# Swapping side chains in an antibody against a DUF2188 protein

The target, a bacterial DUF2188 domain-containing protein: MAKSGRTVSQRDDGTWANQKDGGRRATSLHKSQKQAADAARQNLKIEGGGELKIKNEDGKIRQKDTIAPAKDPFPPNG

The starting antibody Fv, numbered sequentially along each chain: VH: EVQLVESGGGLVKPGGSLRLSCAASGFTFSKYLMSWVRQTPEKRLEWVATISSKGSNTYFPDSVQGRFTISRDNAKNSLYLQMNSLRAEDTAVYYCARLHNGFISDPMDSWGQGTTVTVSS VL: DIVMTQTPLSLSVTPGQPASISCKSSQSLENLQGHNLLNWYLQKPGQSPQLLIYLASTRFSGVPDRFSGSGSGTDFTLKISRVEAEDVGVYYCLQGRSDTDTFGGGTKVEIK

The two are predicted to dock like this:
């Protein structure tokens, strides 16, 4: 199963999007890059870990992080 | 003020191809995601394709995946839909629409007047 | 895909009277931030669709306050408090929750 990836980028209205790679829509929108990145990290931890890309206002990749999964992110449902 | 004008519709036989164009004006085209939506003769609305503002990401429903290609030329303020392997069920009025970037739901806040595609033997 | 079911299929309203349109989704349209990702559109005769309501209840710029949206989860309602002649047309809901947009089947509103 491929690991999740997410991108944090600024939309043209100035809001910051946390978006799953390959997905069409943002999972969440935030007032700051930091808030969006924090949300993306939490999503990735729950999703089993993966890659986070953070883009600057100009769209260039500023930062790439590998996010480890949470210790028990998805306990079995029976 | 925002204007979207579709063109390129017509009559085509099954298995044929058409290329639709949408000319945009009255806004900074390169800042907006764009979609194509079609309206069937039964008046159902169906989403067809979406393209990101820079053109790097494209999205399609399963019904047209692999047959349709969406593209844009931001220097010409133009949006395109290449439709291949057309089927009778692709018969519709095709609209281009601008997506509002400020909302997570991506509402289509401006629509063109539509261009008619008829796929018939 | 999320299936959107609109009722009624058509509605005939005396001018000045209220109208109510239902839209139900096969899955919740609520995201993790608590937003309900449902939009309403009106297609007037001979025109392309126009945006009325987004986020279930927020009126788009320039839309009269006689239009109101409500609901959450899977059940949504568009209300027109006093129908006017210019409100005639077909109303569509659209879910924006998933990566695949899906519309309701439409509700035709006519004046008696």
């Amino acid at each position: 199963m491929a690991k999740s990836g997410r991108t944090v980028s600024q939309r043209d209205d100035g809001t910051w999007a946390n978006q799953k790679d390959g997905g069409r829509r943002a999972t969440s929108l935030h007032k700051s890059q930091k808030q969006a990145a924090d949300a993306a990290r939490q999503n990735l931890k729950i999703e089993g870990g993966g890659e986070l890309k953070i883009k600057n206002e100009d769209g260039k990749i500023r930062q790439k992080d590998t996010i480890a999964p949470a210790k028990d992110p998805f306990p079995p449902n029976g | 003020e925002v204007q979207l004008v579709e063109s390129g519709g017509g009559l085509v036989k099954p298995g044929g191809s058409l290329r639709l164009s949408c000319a945009a004006s009255g806004f900074t085209f390169s800042k907006y995601l764009m979609s194509w939506v079609r309206q069937t003769p039964e008046k159902r609305l169906e989403w067809v394709a979406t393209i990101s503002s820079k053109g790097s990401n494209t999205y399609f429903p399963d019904s047209v995946q692999g047959r349709f290609t969406i593209s844009r030329d931001n220097a010409k303020n133009s949006l395109y839909l290449q439709m291949n392997s057309l089927r009778a069920e692709d018969t519709a009025v095709y609209y281009c629409a601008r997506l509002h970037n400020g909302f997570i739901s991506d509402p289509m806040d401006s629509w063109g007047q539509g261009t008619t595609v008829t796929v018939s033997s | 895909d999320i299936v959107m079911t609109q009722t009624p299929l058509s509605l005939s309203v005396t001018p000045g009277q209220p109208a109510s349109i239902s839209c139900k989704s096969s899955q919740s349209l609520e995201n993790l931030q608590g937003h309900n990702l449902l939009n309403w559109y009106l297609q007037k005769p001979g025109q392309s669709p126009q945006l009325l309501i987004y986020l279930a209840s927020t009126r788009f710029s320039g839309v009269p306050d006689r239009f109101s949206g409500s609901g959450s989860g899977t059940d949504f309602t568009l209300k027109i408090s006093r129908v006017e002649a210019e409100d005639v047309g077909v109303y569509y809901c659209l879910q924006g929750r998933s990566d695949t947009d899906t519309f309701g089947g439409g509700t035709k509103v006519e004046i008696k």

All structures and binding effects here were computed, and none has been tested experimentally.

1. The first candidate swapped Y to N at heavy position 59, R to H at light 97 and S to D at light 98. Y59 had packed against target G23 and R24 and hydrogen-bonded to G23's backbone. R97 had grazed target R25, which S98 bonded through its backbone. The predicted grip was looser than before. No reliable pose emerged, though losing the tyrosine's broad ring was one plausible cost.

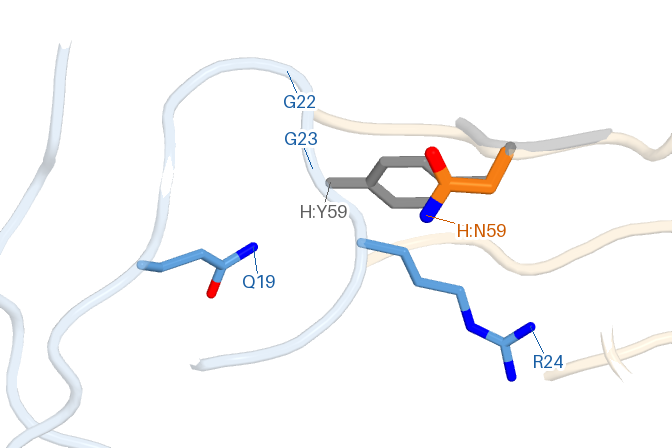
Heavy Y to N at 59, overlaid on the parent's pose near target G22, G23 and R24, with the old side chain gray, the new one orange and target residues blue. Here and below, any dashes link polar atoms that lie close in one sampled model; the text goes by what most predictions agree on, which may be fewer bonds.

2. Next came S to L at heavy 35 and H to F at heavy 100, whose old residues had only brushed target R24 and R11, respectively. Given these swaps, the model expected diminished binding. It could not place the antibody with confidence, and such faint original contacts did not explain the loss.

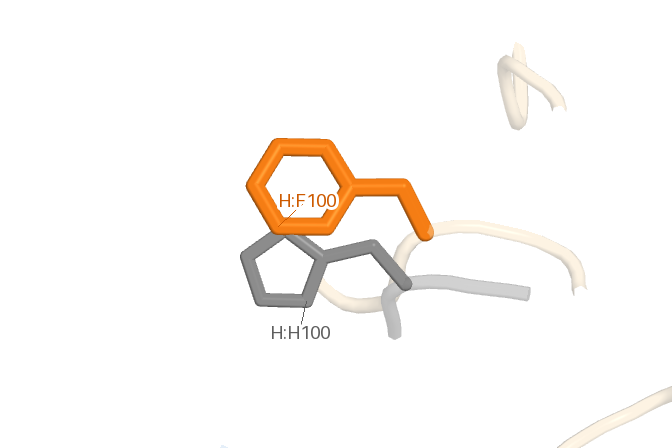
Heavy H to F at 100, with no target residue close enough to draw.

3. This candidate took Y to L at heavy 59, N to S at heavy 101 and D to T at light 99. Y59 and D99 had both rested against target G23 and R24, while N101 had hydrogen-bonded to target R11 and D12. Predicted affinity fell. The pose was uncertain, perhaps because two supports for the target's G23–R24 loop had changed at once.

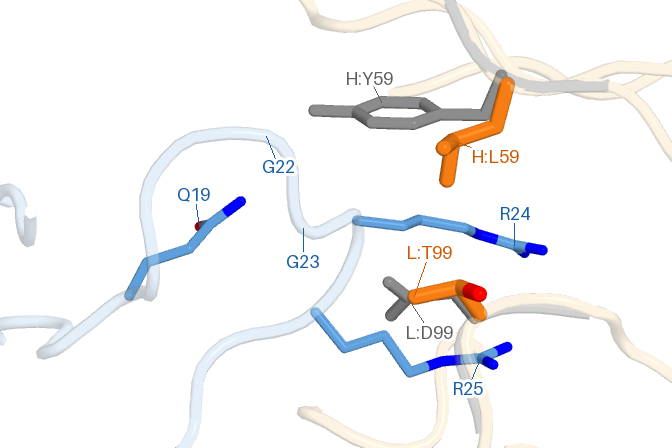
Light D to T at 99 and heavy Y to L at 59, overlaid on the parent's pose near target G23, R24 and R25.

4. The swaps here were S to T at heavy 35, G to S at light 96 and D to S at light 99. S35 had skimmed target R24, D99 had hydrogen-bonded to it, and G96's backbone had bonded to target R25. In the model, this candidate engaged the target less strongly than the parent. Without a dependable pose, disturbance of light CDR3 beside the two arginines remained only a guess.

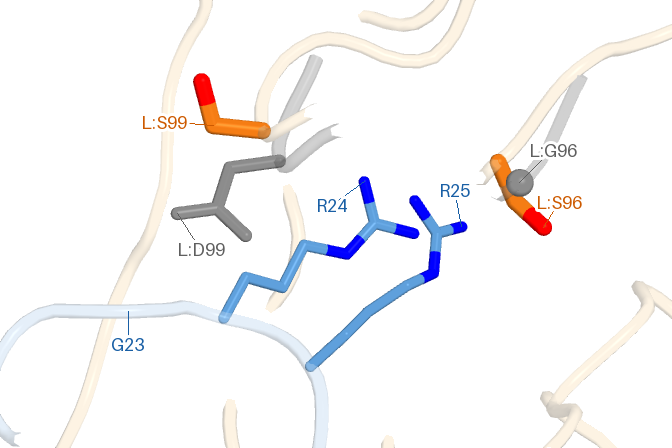
Light D to S at 99 and G to S at 96, overlaid on the parent's pose near target G23, R24 and R25.

5. This candidate combined D to E at heavy 106, L to I at light 32 and Q to M at light 33. D106 had formed salt bridges with target R11 and R25, and L32 had just reached target N43. Q33 had packed against target S28 and bonded to the backbone of target L29. The predicted grip was far tighter, and this became the parent.

The longer E106 bridged target R24 and R25. I32 settled against the target helix at N43, I46 and E47, M33 lay on target T27 and S28, and light N31 gained a bond to T27's backbone. Broader nonpolar packing and a carboxylate reaching both neighboring arginines probably outweighed lost bonds to target R11, D12 and L29, though no single swap could be credited.

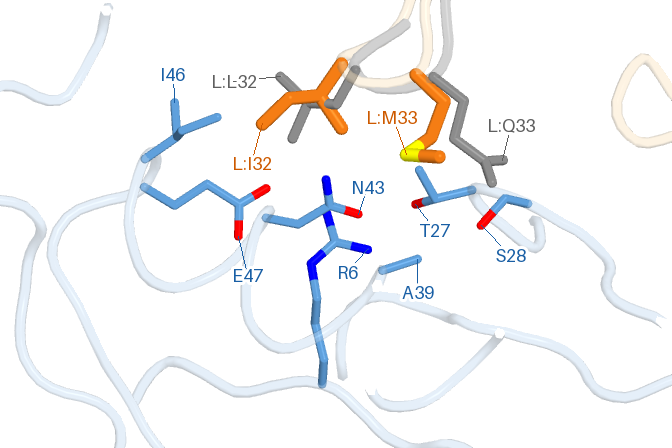
Light Q to M at 33 and L to I at 32, with the old binder overlaid on the new pose near target T27, S28, N43, I46 and E47.

6. Next were I to T at heavy 104, I to F at light 32 and G to L at light 96. I104 had covered target A26 through L29, I32 had sat on the helix, and G96 had bonded to target R25. The model expected greatly diminished binding. T104 barely reached L29, F32 touched target T27 and N43 but missed I46 and E47, and heavy E106 lost target R24. L96 kept its backbone bond and packed against R25. A polar residue and a bulky ring likely fitted poorly where branched aliphatic side chains had been.

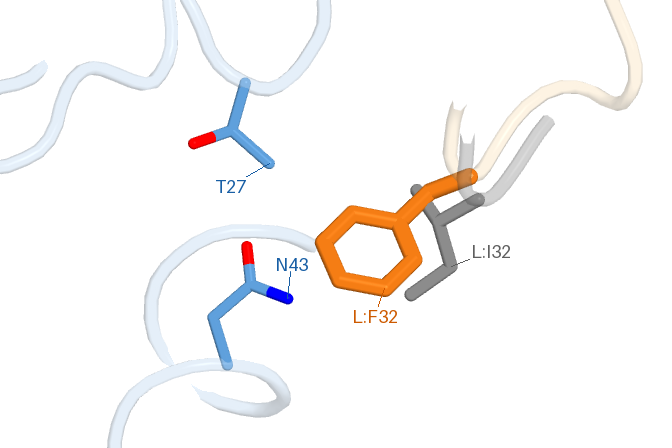
Light I to F at 32, with the old binder overlaid on the new pose near target T27 and N43.

7. This candidate paired E to D at heavy 106 with N to Y at light 31. E106 had bridged target R24 and R25, and N31 had bonded to the backbone of target T27. Predicted affinity fell sharply. No trustworthy pose was found, but tyrosine may have been too large to reproduce the small amide's bond.

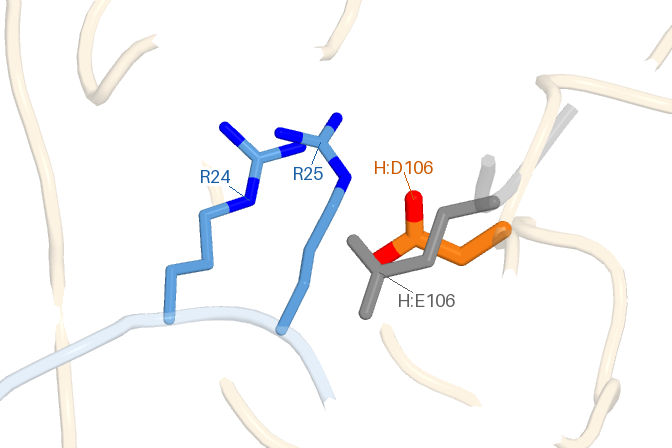
Heavy E to D at 106, overlaid on the parent's pose near target R24 and R25.

8. The same E to D at heavy 106 came with F to Y at heavy 103. E106 had held both target arginines, while F103 had no consistent contact. The modeled candidate engaged the target far less strongly than the parent. Its placement was unresolved, so the shorter acid's effect could not be separated from the added hydroxyl's.

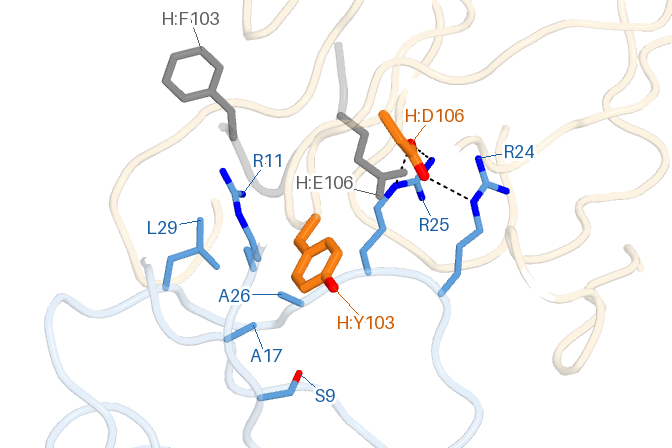
Heavy E to D at 106 and F to Y at 103, near target R11, R24, R25 and L29.

9. Here the swaps were G to K at heavy 102, N to P at light 31 and G to V at light 96. G102 had grazed target R11 and L29, N31 had bonded to target T27, and G96 to target R25. The predicted grip was far looser. V96 kept its bond and packed against R25, but K102 and P31 made no lasting contact. Heavy I104 lost target A26 and T27, and heavy E106 lost target R24. Proline cannot donate a hydrogen bond, and replacing two glycines may have distorted the loops.

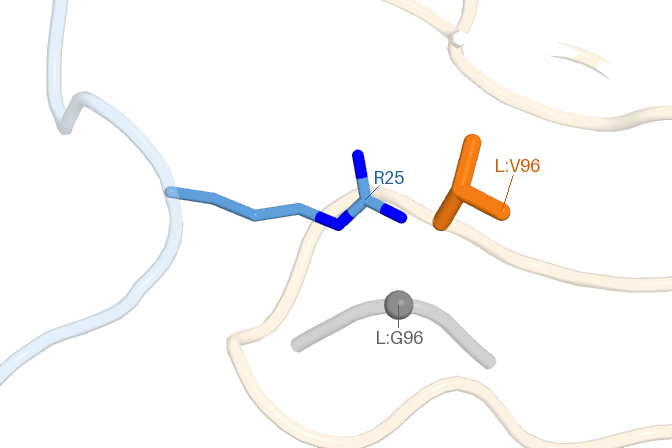
Light G to V at 96, beside target R25.

10. Three heavy swaps followed: Y to L at 59, N to D at 101 and S to L at 105. Y59 had leaned on target R24, N101's backbone had bonded to target R11, and S105 had brushed target R25. The model expected much weaker binding and gave no firm pose. Every candidate lacking Y59 had fared worse, suggesting that its ring suited the arginine's flat face, although other swaps always came along.

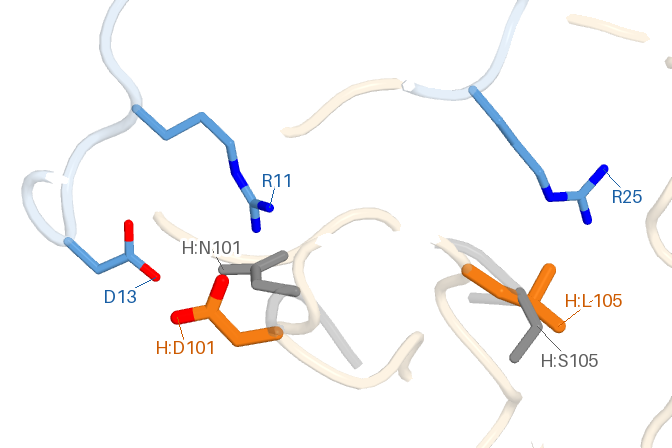
Heavy N to D at 101 and S to L at 105, overlaid on the parent's pose near target R11, D13 and R25.

11. This candidate changed light CDR3 with G to L at 96, S to P at 98 and D to G at 99. The backbones of G96 and S98 had bonded to target R25, while D99 had gripped target G23 and R24. Predicted affinity dropped steeply. The pose was unreliable, possibly because proline and glycine reshaped a loop that made its bonds largely through its backbone.

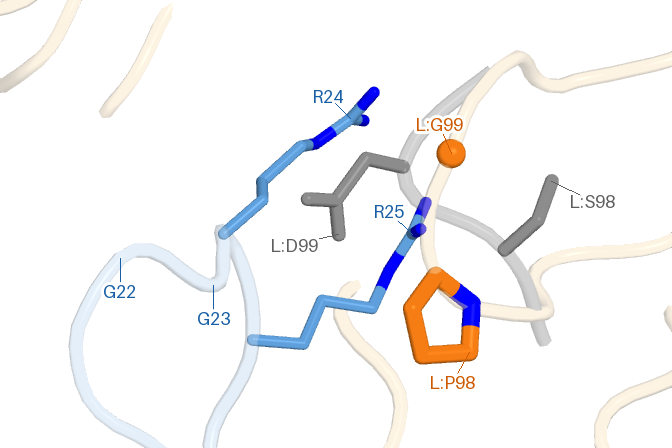
Light D to G at 99 and S to P at 98, overlaid on the parent's pose near target G22 through R25.

12. Next came I to V at heavy 104, E to D at heavy 106 and G to A at light 96. I104 had spanned target A26 through L29, E106 had bridged target R24 and R25, and G96 had bonded to R25. The candidate was predicted to engage about as strongly as the parent, which stayed. V104 retained target S28 and L29, D106 bridged only R25, and A96 kept the backbone bond. New contacts from heavy W47 to R24 and heavy S53 to target D12 may have compensated. Aspartate at 106 was evidently tolerable in some combinations.

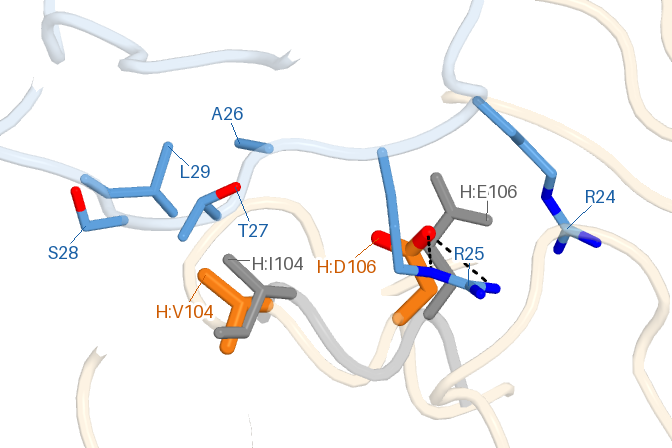
Heavy I to V at 104 and E to D at 106, near target R24 through L29.

13. This candidate swapped N to T at heavy 101 and T to N at light 58. N101's backbone had bonded to target R11, and T58 had no regular contact. The predicted grip was tighter, so both swaps passed into a new parent. T101 only skimmed target R11, D13 and L29, and N58 made no stable contact either. The contacts did not explain the gain.

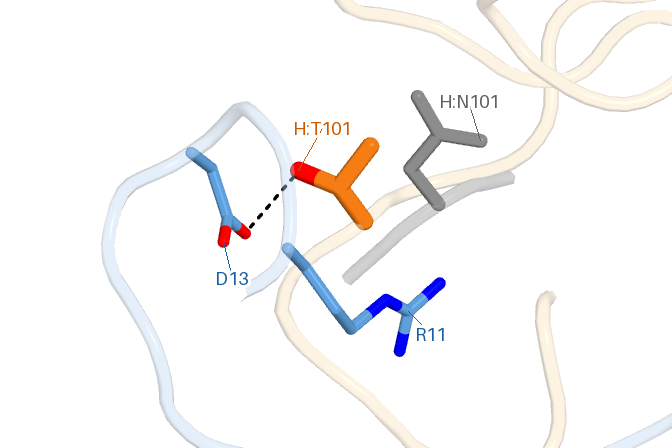
Heavy N to T at 101, near target R11 and D13.

14. The next swaps were I to V at heavy 104, H to Y at light 35 and D to N at light 99. I104 had covered target A26 through L29, H35 had grazed target T27, and D99 had packed against and bonded to target R24. The model expected improved binding, and this became the parent.

V104 held target S28 and L29, and Y35 also packed against S28. N99 kept the R24 contacts, packed against target G23 and added a bond to the backbone of target G22. Heavy S105 gained a backbone bond to target R25 as light S98 lost one. Unlike aspartate, asparagine's side chain can donate hydrogen bonds to backbone carbonyls, which may have helped alongside the larger ring.

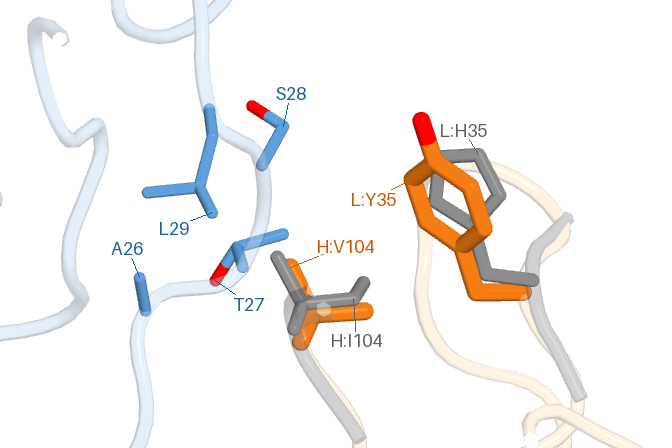
Heavy I to V at 104 and light H to Y at 35, near target A26 through L29.

15. Three light swaps followed: G to A at 96, S to T at 98 and T to V at 100. G96 had bonded to target R25, S98 had brushed it, and T100 had no persistent contact. Predicted affinity held, and the parent stayed. A96 added packing against R25 and T98 bonded to it through the backbone, but heavy S105 lost its bond, probably making an even trade.

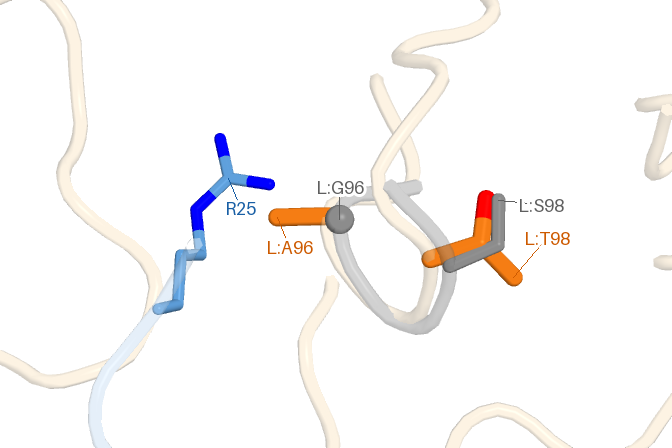
Light G to A at 96 and S to T at 98, beside target R25.

16. This candidate carried S to D at heavy 56, E to V at light 30 and G to A at light 96. Of the old residues, only G96 had a steady contact, with target R25. In the model it engaged about as strongly as the parent, which was kept. D56 and V30 found no steady contacts, so their charge changes apparently mattered little. A96 again packed against R25 while heavy S105 lost its bond.

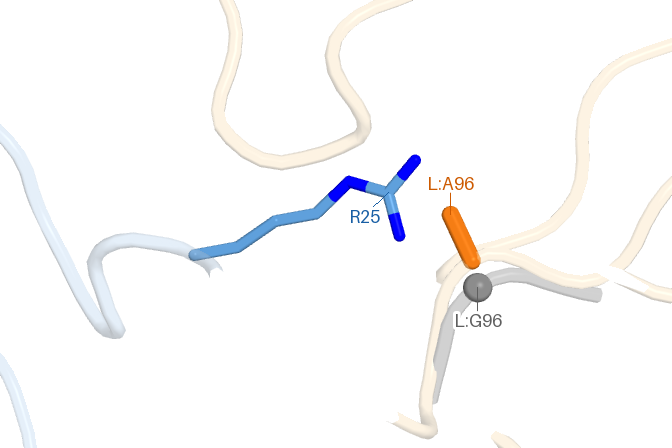
Light G to A at 96, beside target R25.

17. Here the swaps were G to T at heavy 102, E to D at heavy 106 and S to R at light 98. G102 had grazed target L29, E106 had bridged target R24 and R25, and S98 had brushed R25. The predicted grip was looser. T102 made only faint contacts, R98's backbone bonded to R25, and D106 bridged R25 alone. Heavy W47 lost its packing on R24, and heavy T50 and S105 lost bonds to R24 and R25, respectively. R24 thus lost several partners, and another positive charge near the arginines may have hurt too.

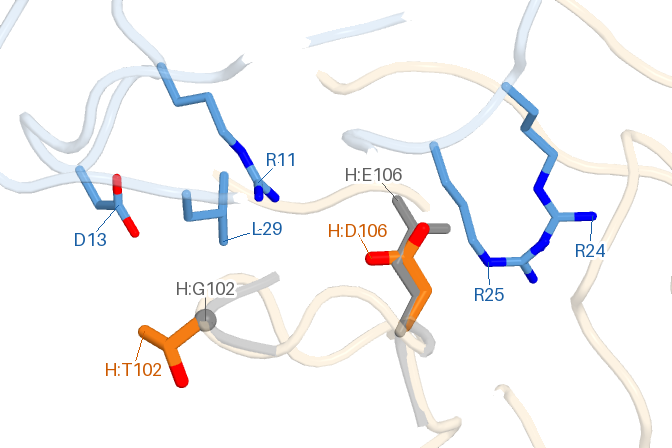
Heavy E to D at 106 and G to T at 102, near target R11, D13, R24, R25 and L29.

18. This candidate took L to T at heavy 99, G to A at light 96 and S to D at light 98. L99 had just reached target R24, while G96 had bonded to target R25 and S98 had skimmed it. The model expected essentially unaltered binding, and the parent stayed. T99 lost contact, A96 packed against R25, and D98's backbone bonded to R25 as heavy S105 let go. The added acid formed no salt bridge, suggesting that nearby negative charge was not enough.

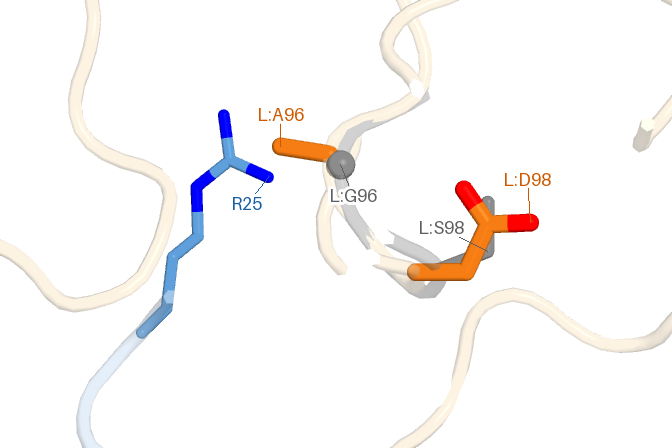
Light G to A at 96 and S to D at 98, beside target R25.

The best design was candidate 14, which included the swaps from candidates 5 and 13. It had a confidently modeled interface and was predicted to bind far better than the start.

Its sequence: VH: EVQLVESGGGLVKPGGSLRLSCAASGFTFSKYLMSWVRQTPEKRLEWVATISSKGSNTYFPDSVQGRFTISRDNAKNSLYLQMNSLRAEDTAVYYCARLHTGFVSEPMDSWGQGTTVTVSS VL: DIVMTQTPLSLSVTPGQPASISCKSSQSLENIMGYNLLNWYLQKPGQSPQLLIYLASNRFSGVPDRFSGSGSGTDFTLKISRVEAEDVGVYYCLQGRSNTDTFGGGTKVEIK

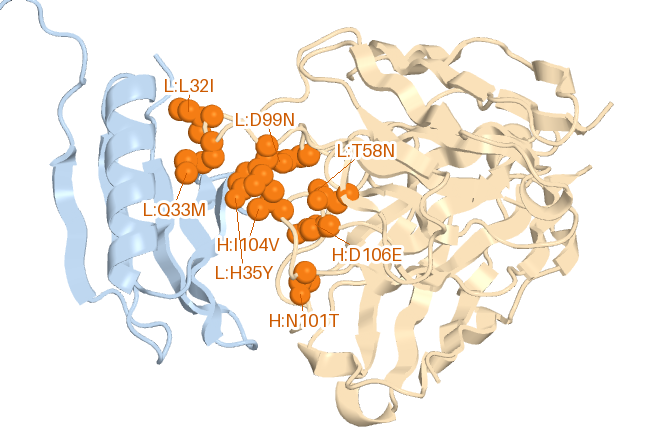
The final complex, with the target pale blue, the binder pale orange and side chains that differ from the start as orange spheres.

Because the swaps came in groups, the preferences at individual positions are inferences. Above all, the predictions favored surrounding target R24 and R25. Acids at heavy 106 and light 101 bridged both, with glutamate at 106 reaching R24 where aspartate did not. Heavy W47, T50 and Y59 packed around R24, while the backbones of heavy S105 and light G96 bonded to R25. An amide at light 99 suited the target backbone at G22 and R24.

Along target T27 through L29, the model favored largely nonpolar packing from valine or isoleucine at heavy 104, methionine at light 33 and tyrosine at light 35, with light N31 supplying a hydrogen bond. Isoleucine at light 32 extended the interface onto the target helix at N43, I46 and E47, and heavy T101's backbone bonded to target R11 in the final model.

The predictions argued against anything larger than alanine at light 96, a ring at light 32, a polar residue at heavy 104, and proline in the contacting light loops. They also favored leaving heavy Y59, heavy G102 and light N31 in place.